# Side-chain changes at a nanobody–transposase interface

The target is the transposase IS110-like N-terminal domain-containing protein from an unclassified Mesorhizobium.

Target sequence: MTHAVGLDVSQKTTAICVVDTNGARLWRGVCSSNPDQIEAAVRRHAGDDAKVGVETGAMTPWLVHELRERGLHVVCLDARNARAALKDADQQDRSE

Starting nanobody, numbered sequentially along the chain: QVQLQESGGGLVQAGGSLRLSCAASAANSIYFLVGWYRQAPGKERAAAAAANILGNTKAADSVKGRFTISRDNAKNTVYLQMNSLKPEDTAVYYCMAVYSNEGESQYWGQGTQVTVSS

Computed backbone of the complex, before any changes:
Amino acid sequence: MTHAVGLDVSQKTTAICVVDTNGARLWRGVCSSNPDQIEAAVRRHAGDDAKVGVETGAMTPWLVHELRERGLHVVCLDARNARAALKDADQQDRSE
Amino acid sequence: QVQLQESGGGLVQAGGSLRLSCAASAANSIYFLVGWYRQAPGKERAAAAAANILGNTKAADSVKGRFTISRDNAKNTVYLQMNSLKPEDTAVYYCMAVYSNEGESQYWGQGTQVTVSS
């Protein structure tokens, strides 16, 4: 049984949401944006085989690398790639 | 092999509303990211609205407050509620999803036409 995990990474803190296979929220929390603390929370609340989704951002390349090095199954979600490939009709360039 | 199917497009008067649906062919699909993208005549396809697994949403400035993305977990369906439609919203609307069990693959629908008349 593989849970899904979403990460909302900020400079100091990371919000974590654990979702079961039916989409129900199993757990929600916040920890510091520290790869060790994020790994511990993921393994504790979602299990070792959880699929972890992280959206792109300033810290994302570093954090994705660190979490993968710790053996987590991380999916990088590239809303920026969709924006970079598909321009918003009325939105100015967003620096990030 | 997940397939996405959009529906709900059509012709509507300015100020009107439409609700787009995007149904996935596979059961038990948890979306890391879902989004609606649109391509107006003569323009590149651009993001309109998106939501992530935490429930965070983003929308283009031109549609903020008018378009709402939502999910029905029981039906594996994603919706785009479009209110206060304007002629500049005329476009082909595509849904896109990234599933938790499919790596980073982006799955796209074939598109549905929305036409807003003055």

All structures and changes in binding described here are computed predictions, and none has been measured.

## Binder CDR3 and CDR1 against the target's strands

The first round makes S100→N in CDR3, and computed binding goes up. Serine only grazes target A4 and K51, whereas the longer asparagine rests against A4 and hydrogen-bonds to the backbone of target T2. The pose also shifts: binder F32, L33 and M96 gain contact with target A4, L77 and A82 respectively, while F32 leaves target V52 and V75 and binder L54 leaves target A15. The benefit may reflect both the new bond and this resettling. The variant becomes the reference, the best design so far, on which further mutations are made.

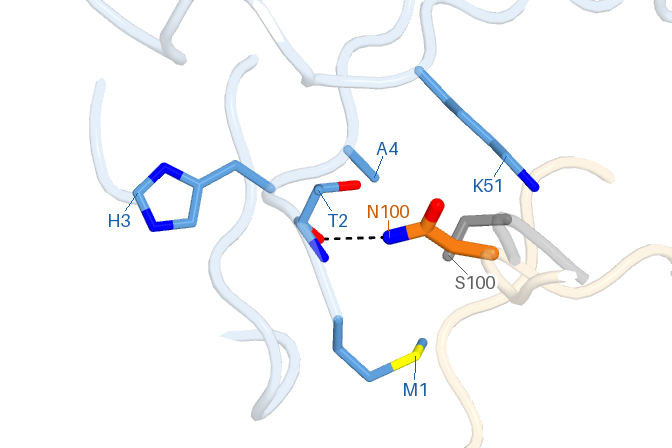
S100→N is shown with the old side chain in gray, the new one in orange, and target T2, H3, A4 and K51 in blue. Each close-up shows one of several predicted models, with close polar atoms joined by dashes; the text follows the consensus of the predictions, so the two can differ.

F32→V, in CDR1, is predicted to diminish binding greatly. The phenylalanine ring lies across target A4, K51, G53 and L77, where the small alanine and glycine leave room for a flat group. Valine probably cannot span this patch, and the variant cannot be placed reliably on the target. The reference keeps F32.

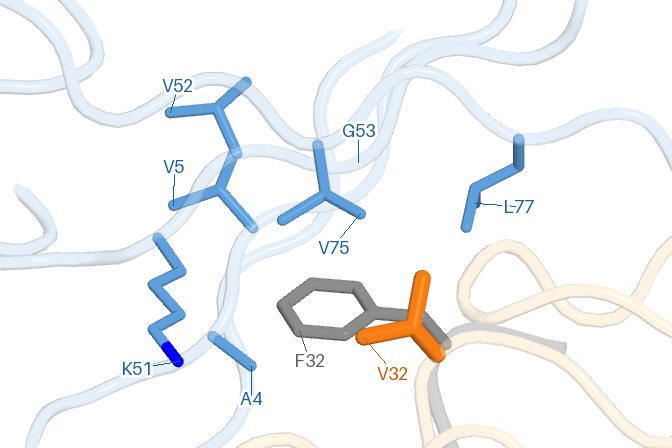
F32→V is laid onto the earlier pose beside target A4, K51, G53 and L77.

The next round combines N28→S in CDR1 with E104→D and Q106→L in CDR3, and the result is superior by the score. Binder position 28 only brushes target T21 before and after. E104 has no stable partner in the reference, but the shorter aspartate meets target A85 and L86 and hydrogen-bonds to the L86 backbone. Binder position 106 trades a hydrogen bond to the backbone of target A82 for packing against A82 and R83, and binder L54 regains target A15. The CDR3 changes seem the likelier contributors, although none is isolated. All three mutations join N100 in the new reference.

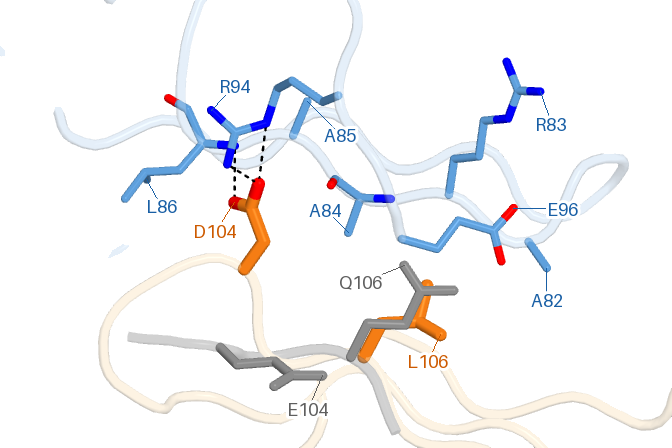
Q106→L and E104→D appear with target A82, R83, A85 and L86.

With F32→Y, computed binding goes down sharply. Tyrosine retains the ring's contacts with target A4, K51, G53 and L77 and adds a hydrogen bond to the K51 backbone, while binder V98 loses target L77. The contacts alone hardly explain so large a drop. Burying the hydroxyl may cost more, in lost hydration and disturbed packing, than its bond returns.

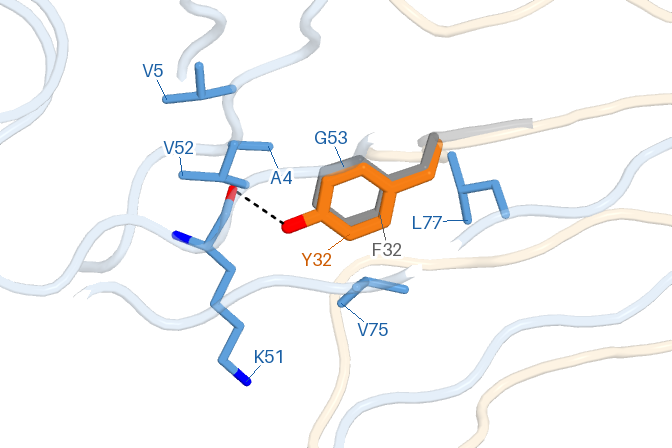
F32→Y is drawn among target A4, K51, G53 and L77.

F32→W is predicted to be severely damaging. The fit of phenylalanine between target A4, K51, G53 and L77 gives way to an uncertain binding arrangement. The larger indole presumably overfills the site, which suggests that aromatic character alone is insufficient. The reference is unchanged.

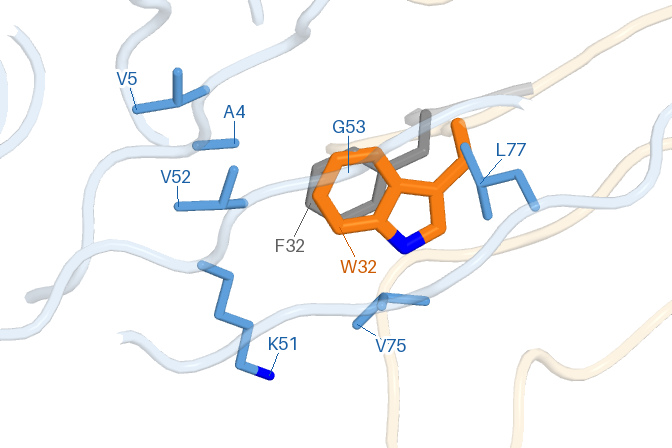
F32→W is shown with target A4, K51, G53 and L77.

## CDR2 and the neighbouring binder loops

A round joining L33→G in CDR1, L54→V in CDR2 and L106→T in CDR3 is far inferior by the score. In the reference, binder L33 touches target A79, L54 covers target G6, L7, A15 and C17, and L106 lies against target A82 and R83. Each replacement removes nonpolar surface, a plausible reason why no dependable pose emerges, but their shares cannot be separated.

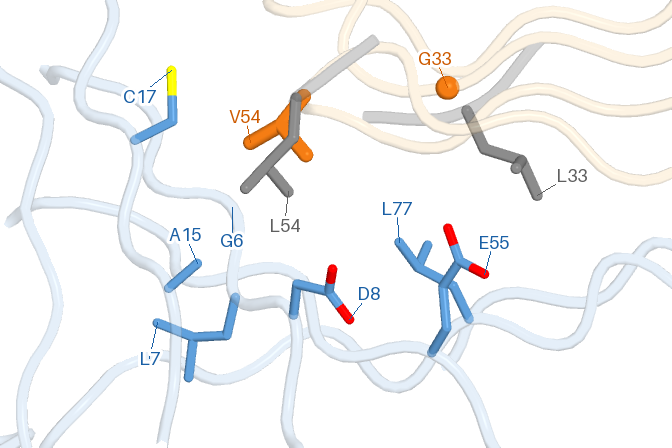
L54→V and L33→G are laid onto the earlier pose near target G6, L7, A15, C17 and L77.

D104→T, in CDR3, is predicted to diminish binding. Threonine still touches target L86, reaches target V75 and hydrogen-bonds to target K51, but it gives up target A85 and the bond to the L86 backbone. The new interactions apparently do not replace those of aspartate, which stays in the reference.

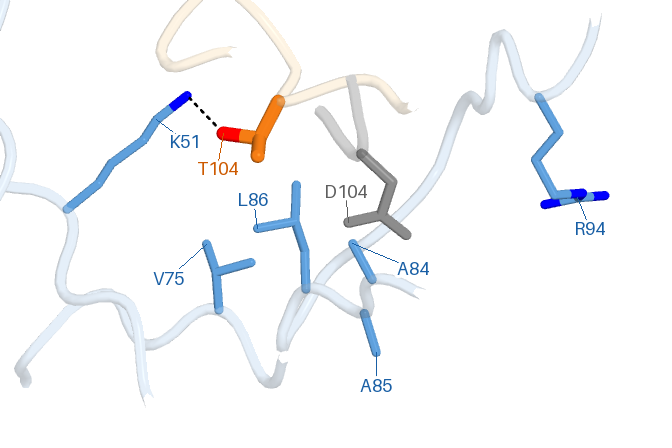
D104→T appears beside target K51, V75, A85 and L86.

When F32→Y accompanies the CDR2 mutations I53→L and K58→S, computed binding goes down steeply. Tyrosine again bonds to the backbone of target K51, and leucine adds target V5 and G6 to isoleucine's contacts with target A4 and V19. Serine forfeits the salt bridge from binder K58 to target E55. Elsewhere, binder L54 gains target D8 and binder N100 loses its bond to target T2. Because F32→Y is very damaging alone in the predictions, this round says little about the other two.

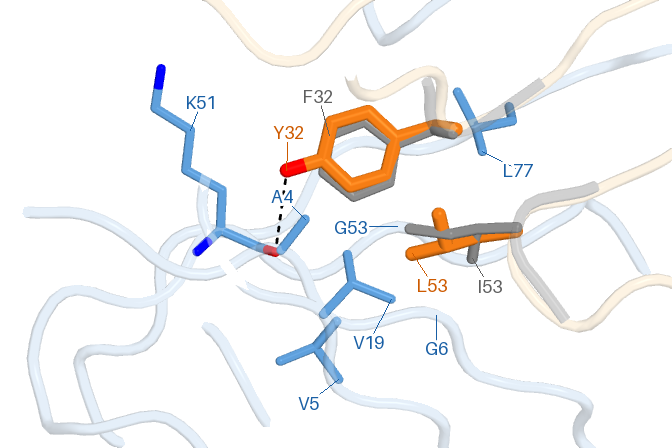
F32→Y and I53→L are drawn with target A4, V5, G6, V19 and K51.

F32→P, I53→L and L106→A together are predicted to be highly damaging. The original residues supply packing from all three loops, against target G53, V19 and A82 among others, and the variant has no trustworthy placement. Proline removes the aromatic ring and constrains the backbone, while alanine has little of leucine's reach. Either could contribute, and the effect of I53→L remains unresolved.

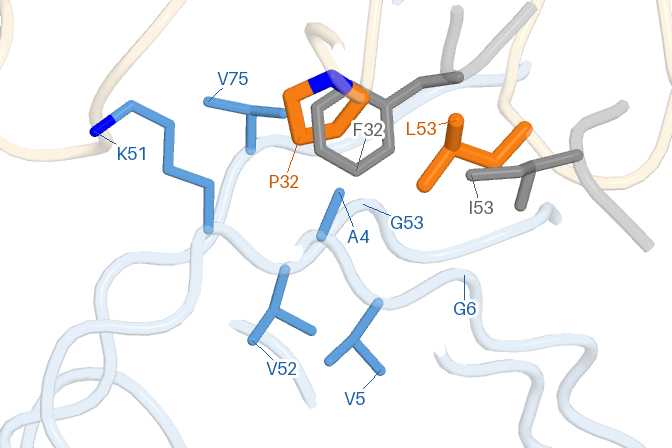
F32→P and I53→L are shown near target A4, G6, K51 and G53.

## The binder loops around target T21, K51 and A82

The variant carrying I30→V and L33→Y in CDR1 with M96→A in CDR3 is markedly inferior by the score. Valine keeps target T21 but loses target A4 and D20, tyrosine touches target L86 in place of A79, and alanine no longer reaches target A82. Binder framework residues Y37 and W108 also leave A82, and binder N101 loses its backbone hydrogen bond to target K51. Disruption of the packing around A82 may matter, although no single mutation can be blamed.

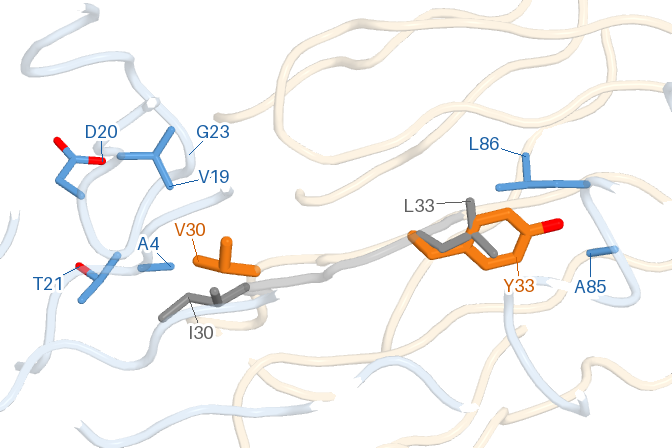
I30→V and L33→Y appear with target A4, D20, T21 and L86, with the old binder laid onto the new pose.

Combining S28→L, F32→W and D104→L is predicted to diminish binding substantially. Binder S28 makes only glancing contact with target T21, whereas F32 occupies the patch around target G53 and D104 bonds to the backbone of target L86, which a leucine side chain cannot do. The new contacts are too uncertain to describe. F32→W could account for the drop, given its effect alone.

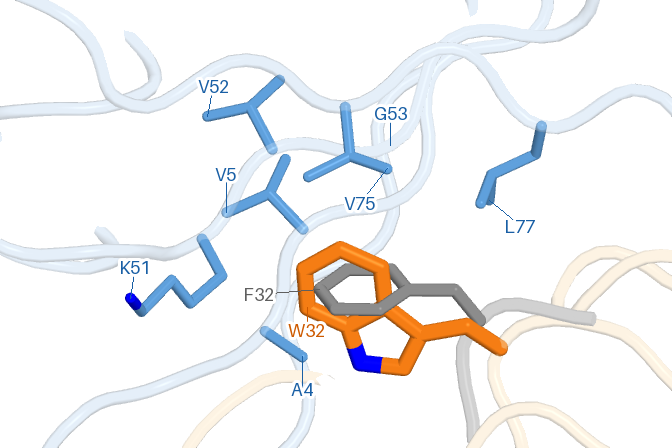
F32→W is drawn against target A4, K51, G53 and L77.

With I30→V in CDR1, N52→D in CDR2 and N101→G in CDR3, computed binding goes far down. In the reference, binder I30 touches target A4, D20 and T21, N52 hydrogen-bonds to target E55, and the N101 backbone bonds to target K51. Aspartate may repel E55, valine offers less surface, and glycine may loosen the loop. Without a reliable pose, these remain conjectures.

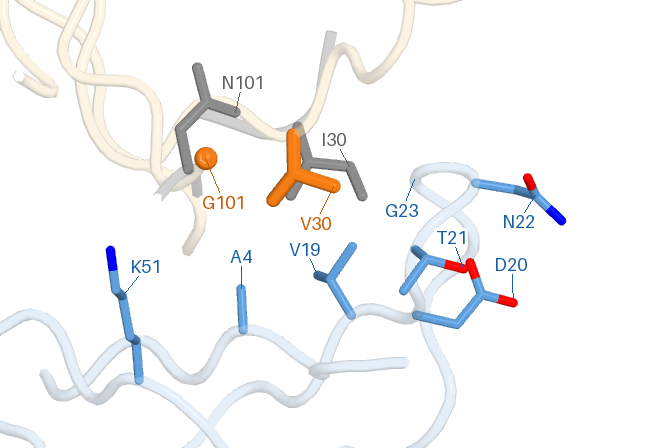
I30→V and N101→G are laid onto the earlier pose beside target A4, D20, T21 and K51.

D104→I is predicted to be strongly damaging. Isoleucine lies against target K51 and V75, abandoning aspartate's contacts with target A85 and L86, including the hydrogen bond. Binder F32 gains target V52, but binder N101 loses its backbone bond to K51. Since threonine costs less than isoleucine, this position appears to prefer a small polar side chain.

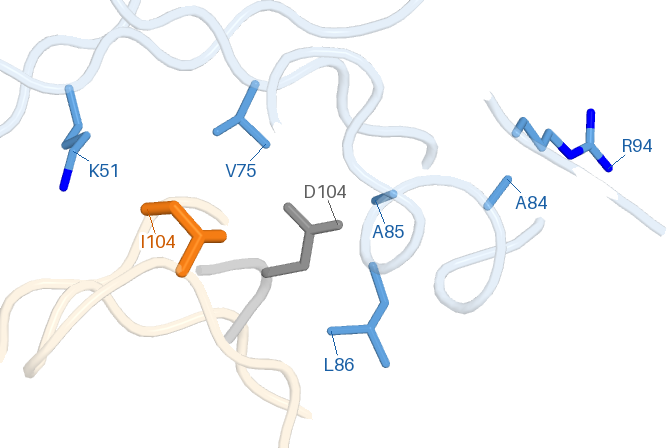
D104→I is shown among target K51, V75, A85 and L86.

The round with F32→K, L54→T and N100→D is much inferior by the score. It puts a charge where binder F32 meets target A4, K51, G53 and L77, shortens the side chain covering target A15 and C17, and replaces the amide bonded to the backbone of target T2. No convincing complex is modelled. Added polarity at largely nonpolar contacts is a likely cause, perhaps compounded by repulsion from target K51.

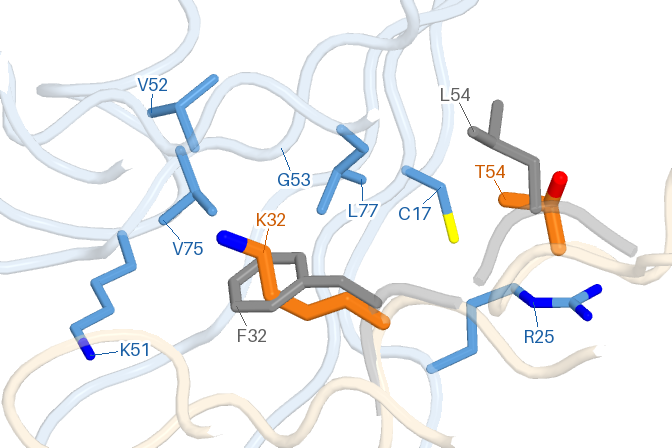
F32→K and L54→T are laid onto the earlier pose near target C17, K51, G53 and L77.

L106→H, in CDR3, sends computed binding sharply down. Leucine rests against target A82 and R83, whereas histidine, in a shifted pose, meets target A85 and D88 and hydrogen-bonds to D88. Binder M96 and W108 both lose A82, with W108 moving to target A85 and L86, and binder K58 approaches the like-charged target R80. Lost packing and repulsion probably outweigh the new bond.

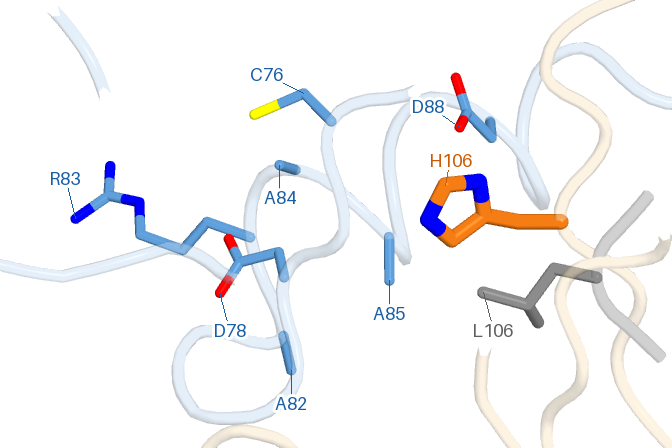
L106→H appears with target A82, R83, A85 and D88.

I30→L, in CDR1, is predicted to diminish binding severely. Isoleucine fits against target A4, D20 and T21, but the leucine variant cannot be positioned with any assurance, so its contacts offer no explanation. As the two side chains are isomers, branching close to the backbone may matter for the fit or the loop's shape.

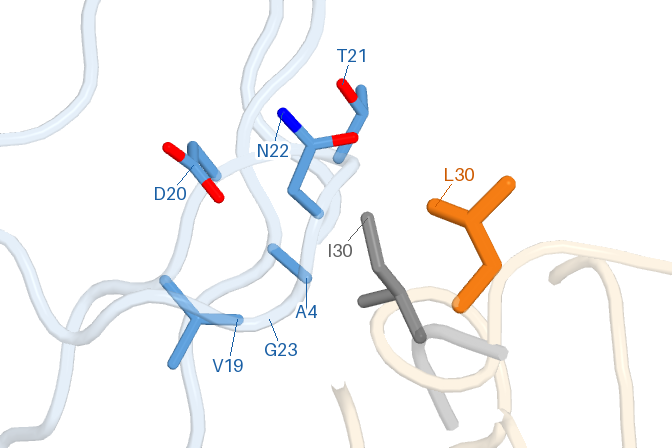
I30→L is laid onto view beside target A4, V19, D20 and T21.

## The interface as a whole

The best design overall carries N28→S, S100→N, E104→D and Q106→L. It is predicted to bind better than the starting nanobody, and its interface is modelled with confidence.

Final sequence: QVQLQESGGGLVQAGGSLRLSCAASAASSIYFLVGWYRQAPGKERAAAAAANILGNTKAADSVKGRFTISRDNAKNTVYLQMNSLKPEDTAVYYCMAVYNNEGDSLYWGQGTQVTVSS

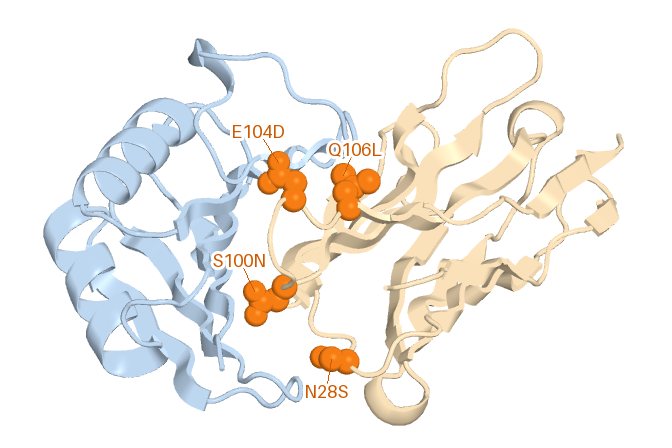
The whole complex shows the target in pale blue and the binder in pale orange, with side chains that differ from the start as orange spheres.

The predictions favor a binder that covers this target's strands with closely fitted nonpolar side chains. The clearest preferences are phenylalanine at binder position 32, over target A4, K51, G53 and L77, isoleucine at 30, and leucine at 106, which surrounds target A82 together with binder Y37, M96 and W108. Binder L33, I53 and L54 extend the packing, although they are varied only in combination.

At the target's loops, the predictions favor short polar side chains that bond to backbone: binder N100 to target T2 and binder D104 to target L86. Binder N52 and K58 complement target E55, with less direct evidence of their importance. The changes to avoid are resizing or adding polarity to binder F32, altering the branching of I30, placing threonine or a bulky nonpolar residue at 104, and trading the packing around target A82 for a new hydrogen bond.